Student: The target is a Clostridia protein containing a dinitrogenase iron-molybdenum cofactor biosynthesis domain. The site is a helix with neighbouring loops and strands.

Target sequence: MKIAISSLDCGLDSKIDPRFGRAKFIVCYDSNTTDIECIDNSKNYNAVQGAGIKTAELVVQKNCDIVISGYLGPKAFNALNNANVKCYQKDSGTIAEAISEYEAGALSESTQANAKGHW

Starting nanobody: QVQLVESGGGLVQAGGSLRLSCAASGRLSGILSIGWFRQAPGKERESVAAIIWSRGSLHYADSVKGRFTISRDNSKNTVYLQMNSLKPEDTAVYYCAAFQLDEYNGNKLKFYWGQGTQVTVSS

Predicted structure:
């Protein structure tokens, strides 16, 4: 299983960026291998518009099964949902904490967008 | 490395109570969470309850809310699951599990499981 997390930096001790489409990095964790990949999202971070949907496309291209983030705009959420990527809500803490809480079942699945359309 | 030992399982009639214990030992620095999972025959393992170690916050699966209580005793490094108002649907092997961030490798999560303890709820 691959878990994508919007992040301020690379690494398991990095802080979550609650803004999915505006995160500078996306950290992808593979629960089978315990490896992480840190993906530079700076083009989307700086986008005037469409950052959320382009970030969602990047996550789909990396074959992630779920996303953990604080805020998802409607287009990003719909793109992830259409690609069968489940979304879970967490807006603070570290990447390691997010993964641990997901695995413990402590995160709530998002069933709709929770940010304005330009996130 | 972390060792987890569960105890307290058994046979109980519906409506009854049991208290499970999970004793943790070894190198406990970097623990992120300790929790309980369960697996009934032919079913996938599911989360039951957890303590988020850094904040002390508690989580419960919807199916057990109001009936189960997770707690910890820091002096004994032990986590408890008090199970009240037990139903036949609660019949499963219950596992204690811990997540740890390996601070020496920086980017490794370690996951530890106990051996499991059987809980059987008769109707």
């Amino acid at each position: 299983m691959k878990i994508a997390i919007s992040s301020l930096d690379c690494g398991l001790d990095s802080k979550i960026d609650p803004r999915f489409g505006r995160a500078k990095f996306i950290v992808c964790y593979d629960s089978n291998t315990t490896d992480i990949e840190c993906i530079d999202n700076s083009k989307n971070y700086n986008a005037v518009q469409g950052a959320g949907i382009k970030t969602a496309e990047l996550v789909v291209q990396k074959n992630c099964d779920i996303v953990i983030s604080g805020y998802l705009g409607p287009k990003a959420f719909n793109a992830l949902n259409n690609a069968n990527v489940k979304c879970y809500q967490k807006d603070s803490g570290t990447i390691a904490e997010a993964i641990s809480e997901y695995e413990a079942g402590a995160l709530s699945e998002s069933t709709q967008a929770n940010a304005k359309g330009h996130w | 490395q972390v060792q987890l030992v569960e105890s307290g399982g058994g046979l109980v009639q519906a409506g009854g109570s049991l208290r499970l214990s999970c004793a943790a030992s070894g190198r406990l620095s970097g623990i992120l969470s300790i929790g309980w999972f369960r697996q009934a025959p032919g079913k996938e393992r599911e989360s039951v309850a957890a303590i988020i170690w850094s904040r002390g916050s508690l989580h419960y699966a919807d199916s057990v809310k109001g009936r189960f209580t997770i707690s910890r005793d820091n002096s004994k490094n032990t986590v408890y699951l008090q199970m009240n108002s037990l139903k036949p649907e609660d019949t499963a092997v219950y596992y204690c599990a811990a997540f740890q961030l390996d601070e020496y490798n920086g980017n490794k999560l370690k996951f530890y499981w106990g051996q499991g303890t059987q809980v059987t709820v008769s109707s």

How do they meet?

Tutor: Numbering each chain sequentially, the binder's three CDR loops gather around target Ala96 to Ala106, with CDR3 also reaching target Leu12 and Tyr29. All structures and binding effects here are computed, not measured.

Student: Does Leu32Phe with Ile52Leu strengthen the binder's hold?

Tutor: No, predicted binding gets much weaker than our baseline, the starting design. Originally, CDR1's Leu32 rests on target Ala96 and Ser100, and CDR2's Ile52 on target Glu101. The variant cannot be placed reliably, and neither change can be blamed separately.

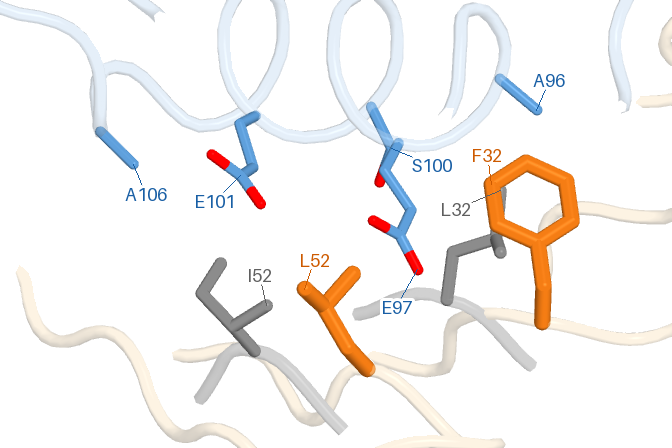
Leu32Phe and Ile52Leu near target Ala96, Ser100 and Glu101, with old side chains gray, new ones orange and target residues blue. Dashes in these pictures mark polar contacts in a single prediction; some don't hold up in repeat predictions, and the text doesn't count them.

Student: What does Lys108Arg do to target engagement?

Tutor: Little change is predicted, so the baseline stays. This CDR3 lysine only grazes target Leu12 and Thr34, and arginine finds no lasting partner. Binder Leu101 loses contact with target Ala96, apparently at little cost.

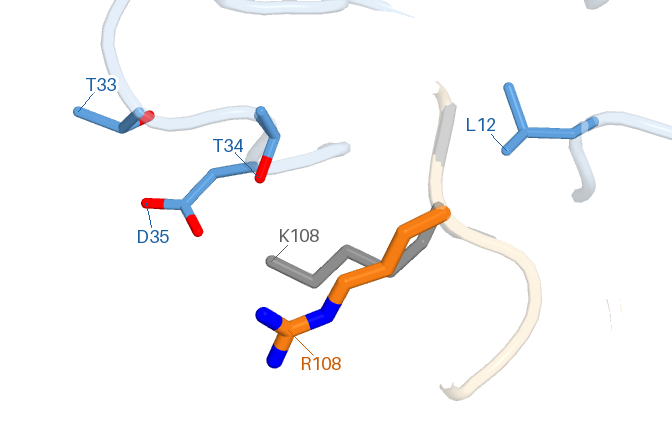
Lys108Arg near target Leu12 and Thr34.

Student: Would Ile52Arg with His59Met loosen the grip?

Tutor: Yes, the predicted grip loosens greatly, leaving no trustworthy pose. CDR2's His59 normally lies against target Gly105 and Ala106, hydrogen-bonding to the Gly105 backbone. Methionine's side chain cannot replace that bond, though the long arginine at 52 may also be responsible.

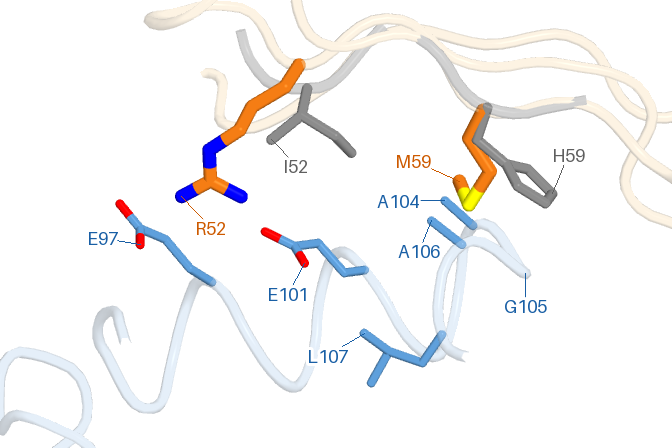
Ile52Arg and His59Met, overlaid on the baseline pose, near target Glu101, Gly105 and Ala106.

Student: Does Ile34Met reduce affinity?

Tutor: No, predicted affinity seems steady. Neither side chain at this CDR1 position consistently touches the target, and the baseline keeps isoleucine.

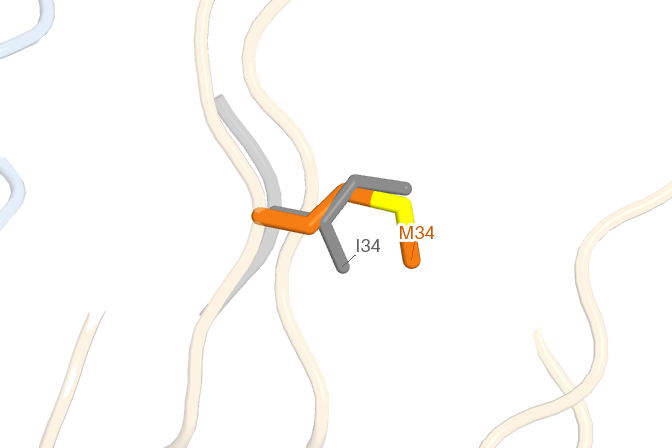
Ile34Met, with no target residue close enough to draw.

Student: Is Leu109Tyr an improvement?

Tutor: No, a large predicted regression, with no dependable placement. CDR3's Leu109 nestles against target Leu12, Tyr29 and Ile99. That hydrophobic patch may accommodate leucine more easily than a larger ring tipped with a hydroxyl.

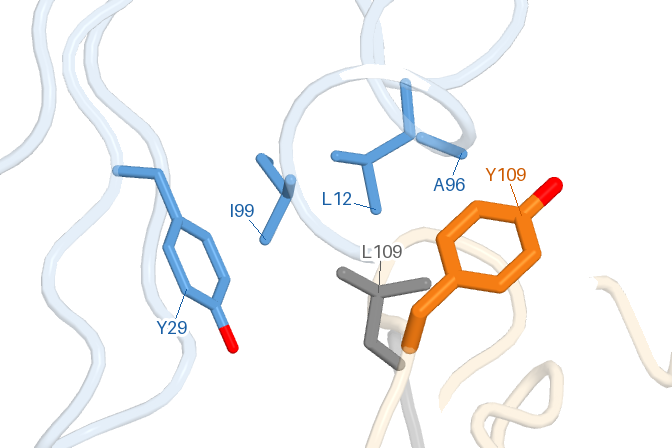
Leu109Tyr, overlaid on the baseline pose, near target Leu12, Tyr29 and Ile99.

Student: Is Leu32Phe with Leu101Val expected to keep, gain or lose binding?

Tutor: It is expected to lose a great deal, and its pose is uncertain. CDR3's Leu101 originally touches target Leu12 and shares target Ala96 with binder Leu32. Both rounds containing Phe32 fare badly, which suggests crowding against the helix, but neither isolates it.

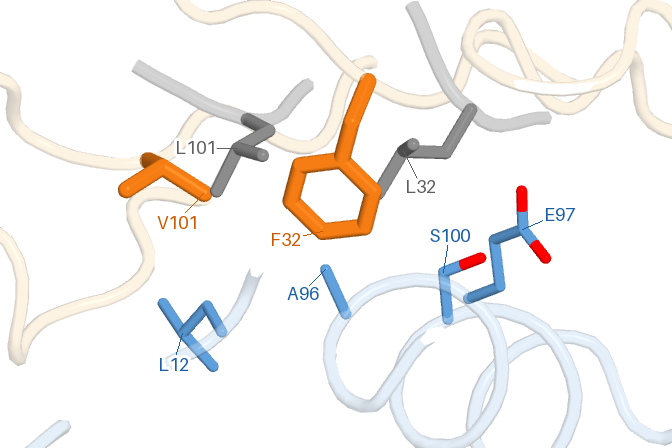
Leu32Phe and Leu101Val near target Leu12, Ala96 and Ser100.

Student: Does Ser54Gly strengthen the hold?

Tutor: No, modelled binding gets weaker, with no convincing pose. CDR2's Ser54 only brushes target Glu97, so contacts explain little. Glycine may make the loop too flexible.

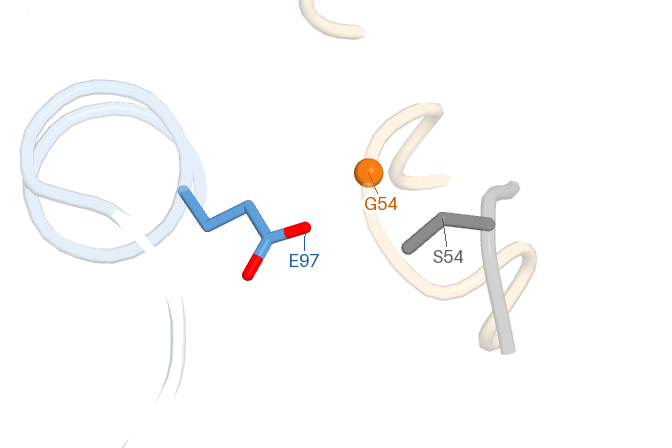
Ser54Gly near target Glu97.

Student: What follows for engagement from Phe99Asn with Leu109Trp?

Tutor: Much weaker engagement is predicted, and the arrangement is unresolved. In the baseline, CDR3's Phe99 lies across target Ser100 and Glu103. Asparagine gives up that broad ring, while tryptophan may overfill Leu109's hydrophobic patch. Either could account for the loss.

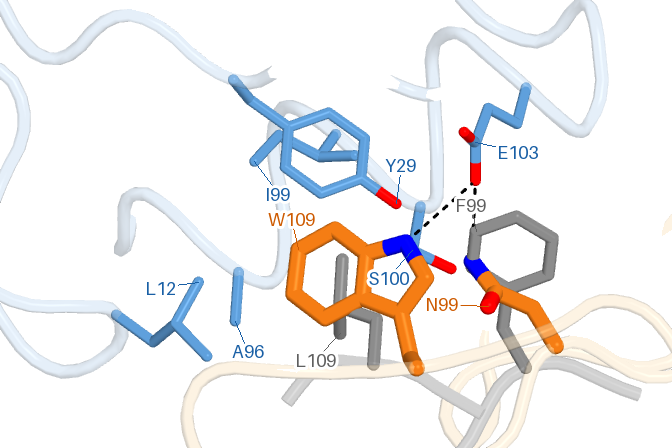
Phe99Asn and Leu109Trp near target Leu12, Tyr29, Ser100 and Glu103.

Student: Would an Ile52Pro variant lose grip?

Tutor: Yes, its computed grip loosens sharply, and it cannot be positioned with confidence. Ile52 leans on target Glu101. Proline restricts the backbone and lacks an amide hydrogen, so it may distort CDR2.

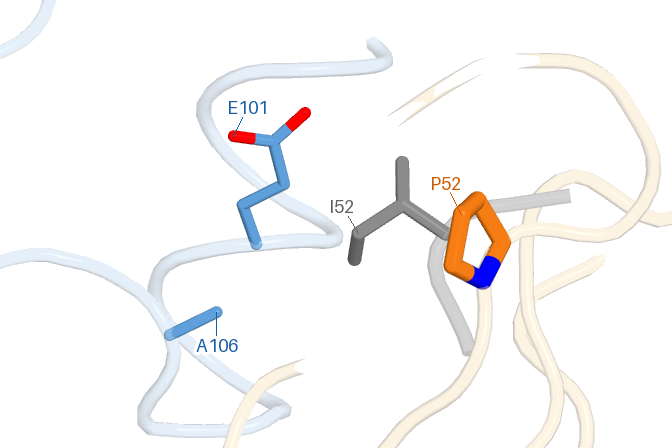
Ile52Pro, overlaid on the baseline pose, near target Glu101 and Ala106.

Student: Does Ser33Tyr reduce affinity?

Tutor: Yes, predicted affinity decreases. CDR1's Ser33 hydrogen-bonds to target Ser100. Tyrosine instead presses against target Ser100 and Ala104, while binder Phe99 loses contact with target Glu103. The added bulk may disturb that neighbouring ring.

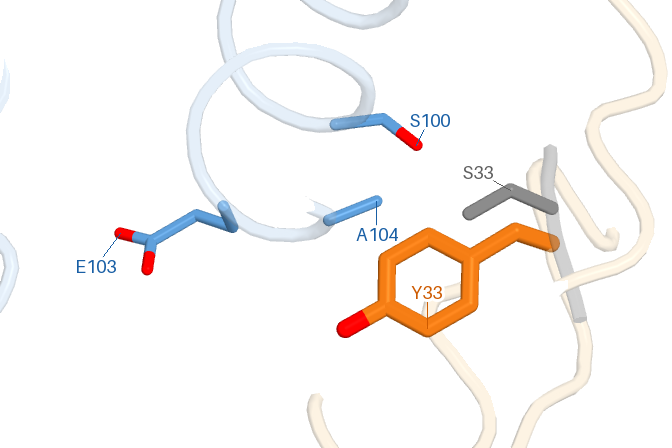
Ser33Tyr near target Ser100, Glu103 and Ala104.

Student: Does Phe99Tyr improve binding?

Tutor: No, it is a predicted regression. The ring still meets target Ser100 and Glu103, so the contacts do not explain it. Perhaps the hydroxyl sheds water without finding a partner.

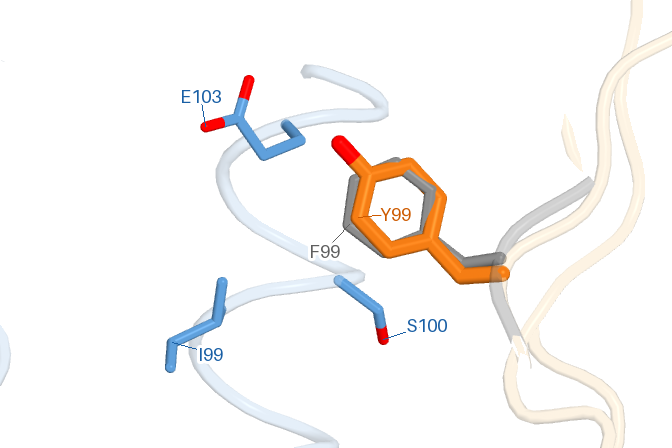
Phe99Tyr near target Ile99, Ser100 and Glu103.

Student: Should Leu32Ser keep, gain or lose binding?

Tutor: It is expected to lose heavily, and no reliable pose emerges. Leucine covers target Ala96 and Ser100 on the face of the helix. Serine is short and polar, so it probably cannot supply the same nonpolar surface.

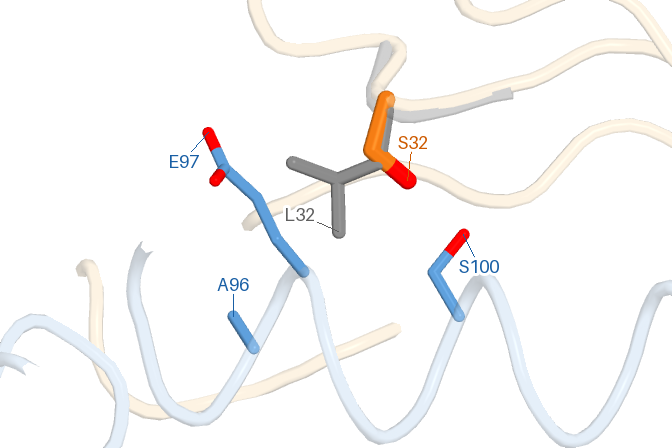
Leu32Ser, overlaid on the baseline pose, near target Ala96, Glu97 and Ser100.

Student: Does Ser33Ala strengthen the binder's hold?

Tutor: Yes, it strengthens predicted binding and becomes the baseline. The hydrogen bond to target Ser100 disappears, and alanine has no stable contact itself. However, binder Phe99 now reaches target Ala104, and binder Leu109 reaches target Ala96. Considering tyrosine's result too, a small side chain here may let its neighbours settle closer.

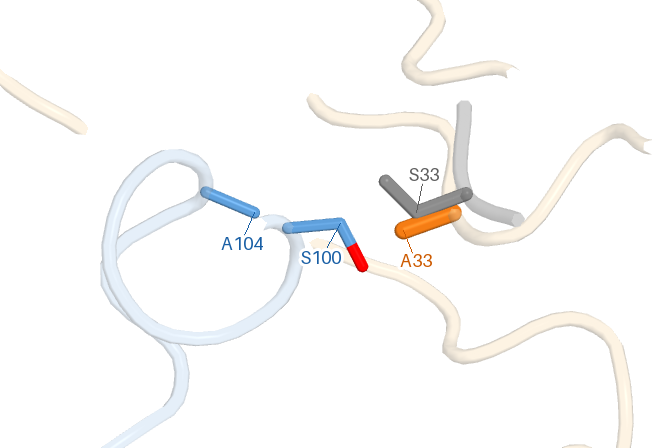
Ser33Ala near target Ser100 and Ala104.

Student: What is the consequence of Ile52Val with Phe111Ser for engagement?

Tutor: Stronger engagement is predicted, and both changes join Ala33 in the baseline. Valine, branched like isoleucine but one carbon smaller, still rests on target Glu101. In CDR3, serine gives up Phe111's contact with target Glu103. Elsewhere, binder Ala50 now meets target Ala104 and Ala106, and binder Leu32 reaches target Glu97, while binder Leu101 leaves target Leu12. Trimming bulk may allow a closer fit, but neither change can take the credit alone.

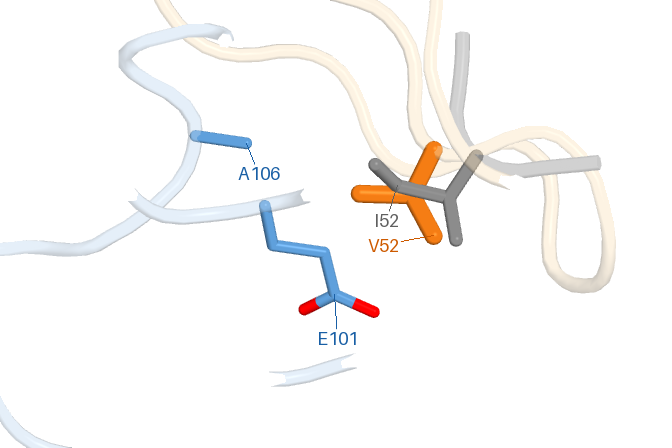
Ile52Val near target Glu101 and Ala106.

Student: If the binder's Glu103Arg variant were made, would it lose grip?

Tutor: No, its modelled grip would tighten, and the baseline takes up this change. The CDR3 glutamate has no lasting target contact, whereas arginine forms a salt bridge with target Asp13. Its positive charge and long reach probably suit that acidic loop residue, which lies just beside the hydrophobic patch.

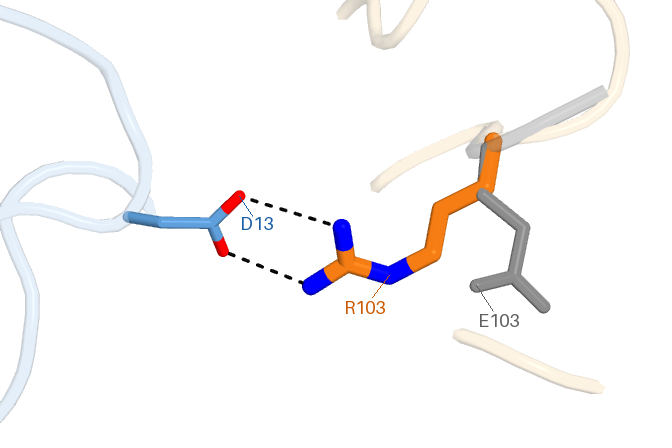
Binder Glu103Arg near target Asp13.

Student: Does Lys108Ile with Leu109Asp reduce affinity?

Tutor: Yes, predicted affinity falls steeply, so the baseline stays. Isoleucine lies against target Thr34 and Ile36, where lysine only skims Thr34. But aspartate loses leucine's contacts with target Leu12, Tyr29, Ala96 and Ile99. The new salt bridge also goes, as does the hydrogen bond from binder framework Ser47 to the backbone of target Ala104. Binder Leu101 picks up target Leu12 and Ile99, and binder Lys110 hydrogen-bonds to the backbone of target Ser31, evidently without compensating. A charge facing the hydrophobic patch is a plausible cause, though this round does not separate the changes.

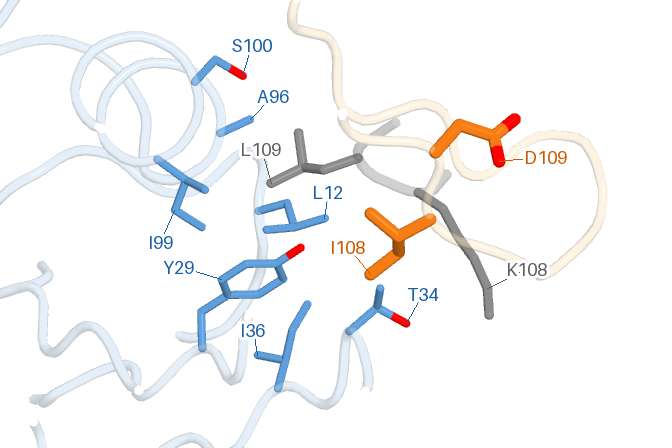
Lys108Ile and Leu109Asp near target Leu12, Tyr29, Thr34, Ile36, Ala96 and Ile99.

Student: Does Leu32Thr represent an improvement?

Tutor: No, a large predicted regression. Leucine now spans target Ala96, Glu97 and Ser100, and threonine trades that packing for a hydrogen bond to Ser100. Binder Leu101 regains target Leu12, and binder Asn107 hydrogen-bonds to target Asp13, yet these do not make up the difference. As with serine, a short polar side chain seems a poor substitute for leucine's coverage of the helix.

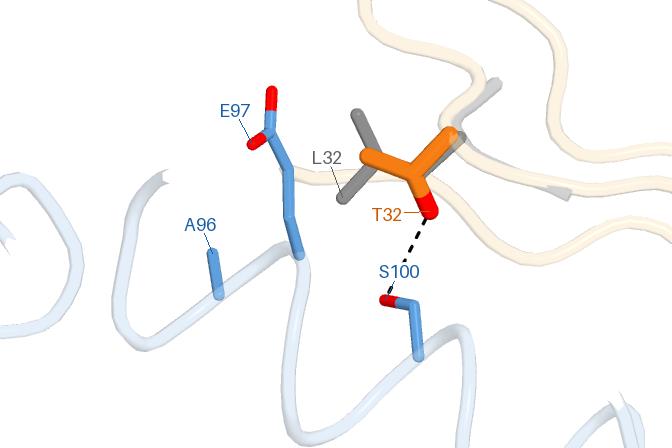
Leu32Thr near target Ala96, Glu97 and Ser100.

Student: Which design is best overall?

Tutor: The one carrying Ser33Ala, Ile52Val, Glu103Arg and Phe111Ser. Its predicted binding is far better than the starting design's, and its interface is modelled with confidence.

Final nanobody: QVQLVESGGGLVQAGGSLRLSCAASGRLSGILAIGWFRQAPGKERESVAAIVWSRGSLHYADSVKGRFTISRDNSKNTVYLQMNSLKPEDTAVYYCAAFQLDRYNGNKLKSYWGQGTQVTVSS

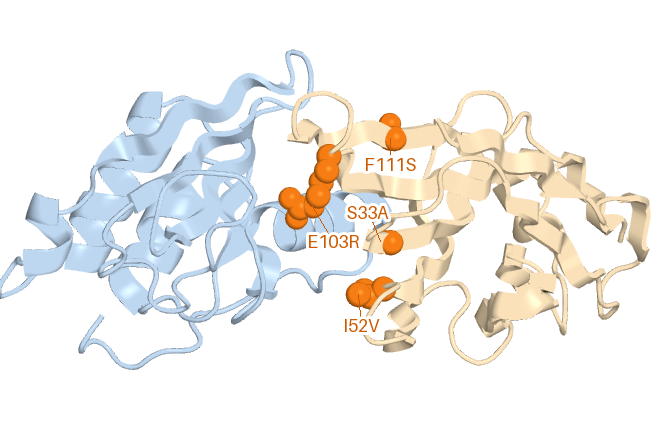
The whole final complex, with the target pale blue, the binder pale orange and side chains that differ from the start as orange spheres.

Student: So what does this target want from a binder?

Tutor: The predictions favor nonpolar side chains of a particular size along its helix. Binder Leu32 covers target Ala96, Glu97 and Ser100, binder Phe99 lies across target Ser100, Glu103 and Ala104, and binder Leu109 fills the patch formed by target Leu12, Tyr29, Ala96 and Ile99. Around them, smaller binder residues do well: alanine at 33, and valine at 52 together with serine at 111.

Polar contacts border that core. Binder Arg55 and Arg103 form salt bridges with target Glu101 and Asp13 respectively, although Arg55 also sits near the like charge of target Lys90. Binder Ser47 and His59 hydrogen-bond to the target backbone at Ala104 and Ala106.

On the binder, the predictions argue against short polar residues at 32, a bulky ring at 33, proline at 52, glycine at 54, and tyrosine at 99 or 109. Phenylalanine at 32 and tryptophan or aspartate at 109 also look unfavorable, though each appears only alongside another change. Overall, they favor preserving close nonpolar packing, even at the cost of a hydrogen bond, and adding complementary charge at its edge.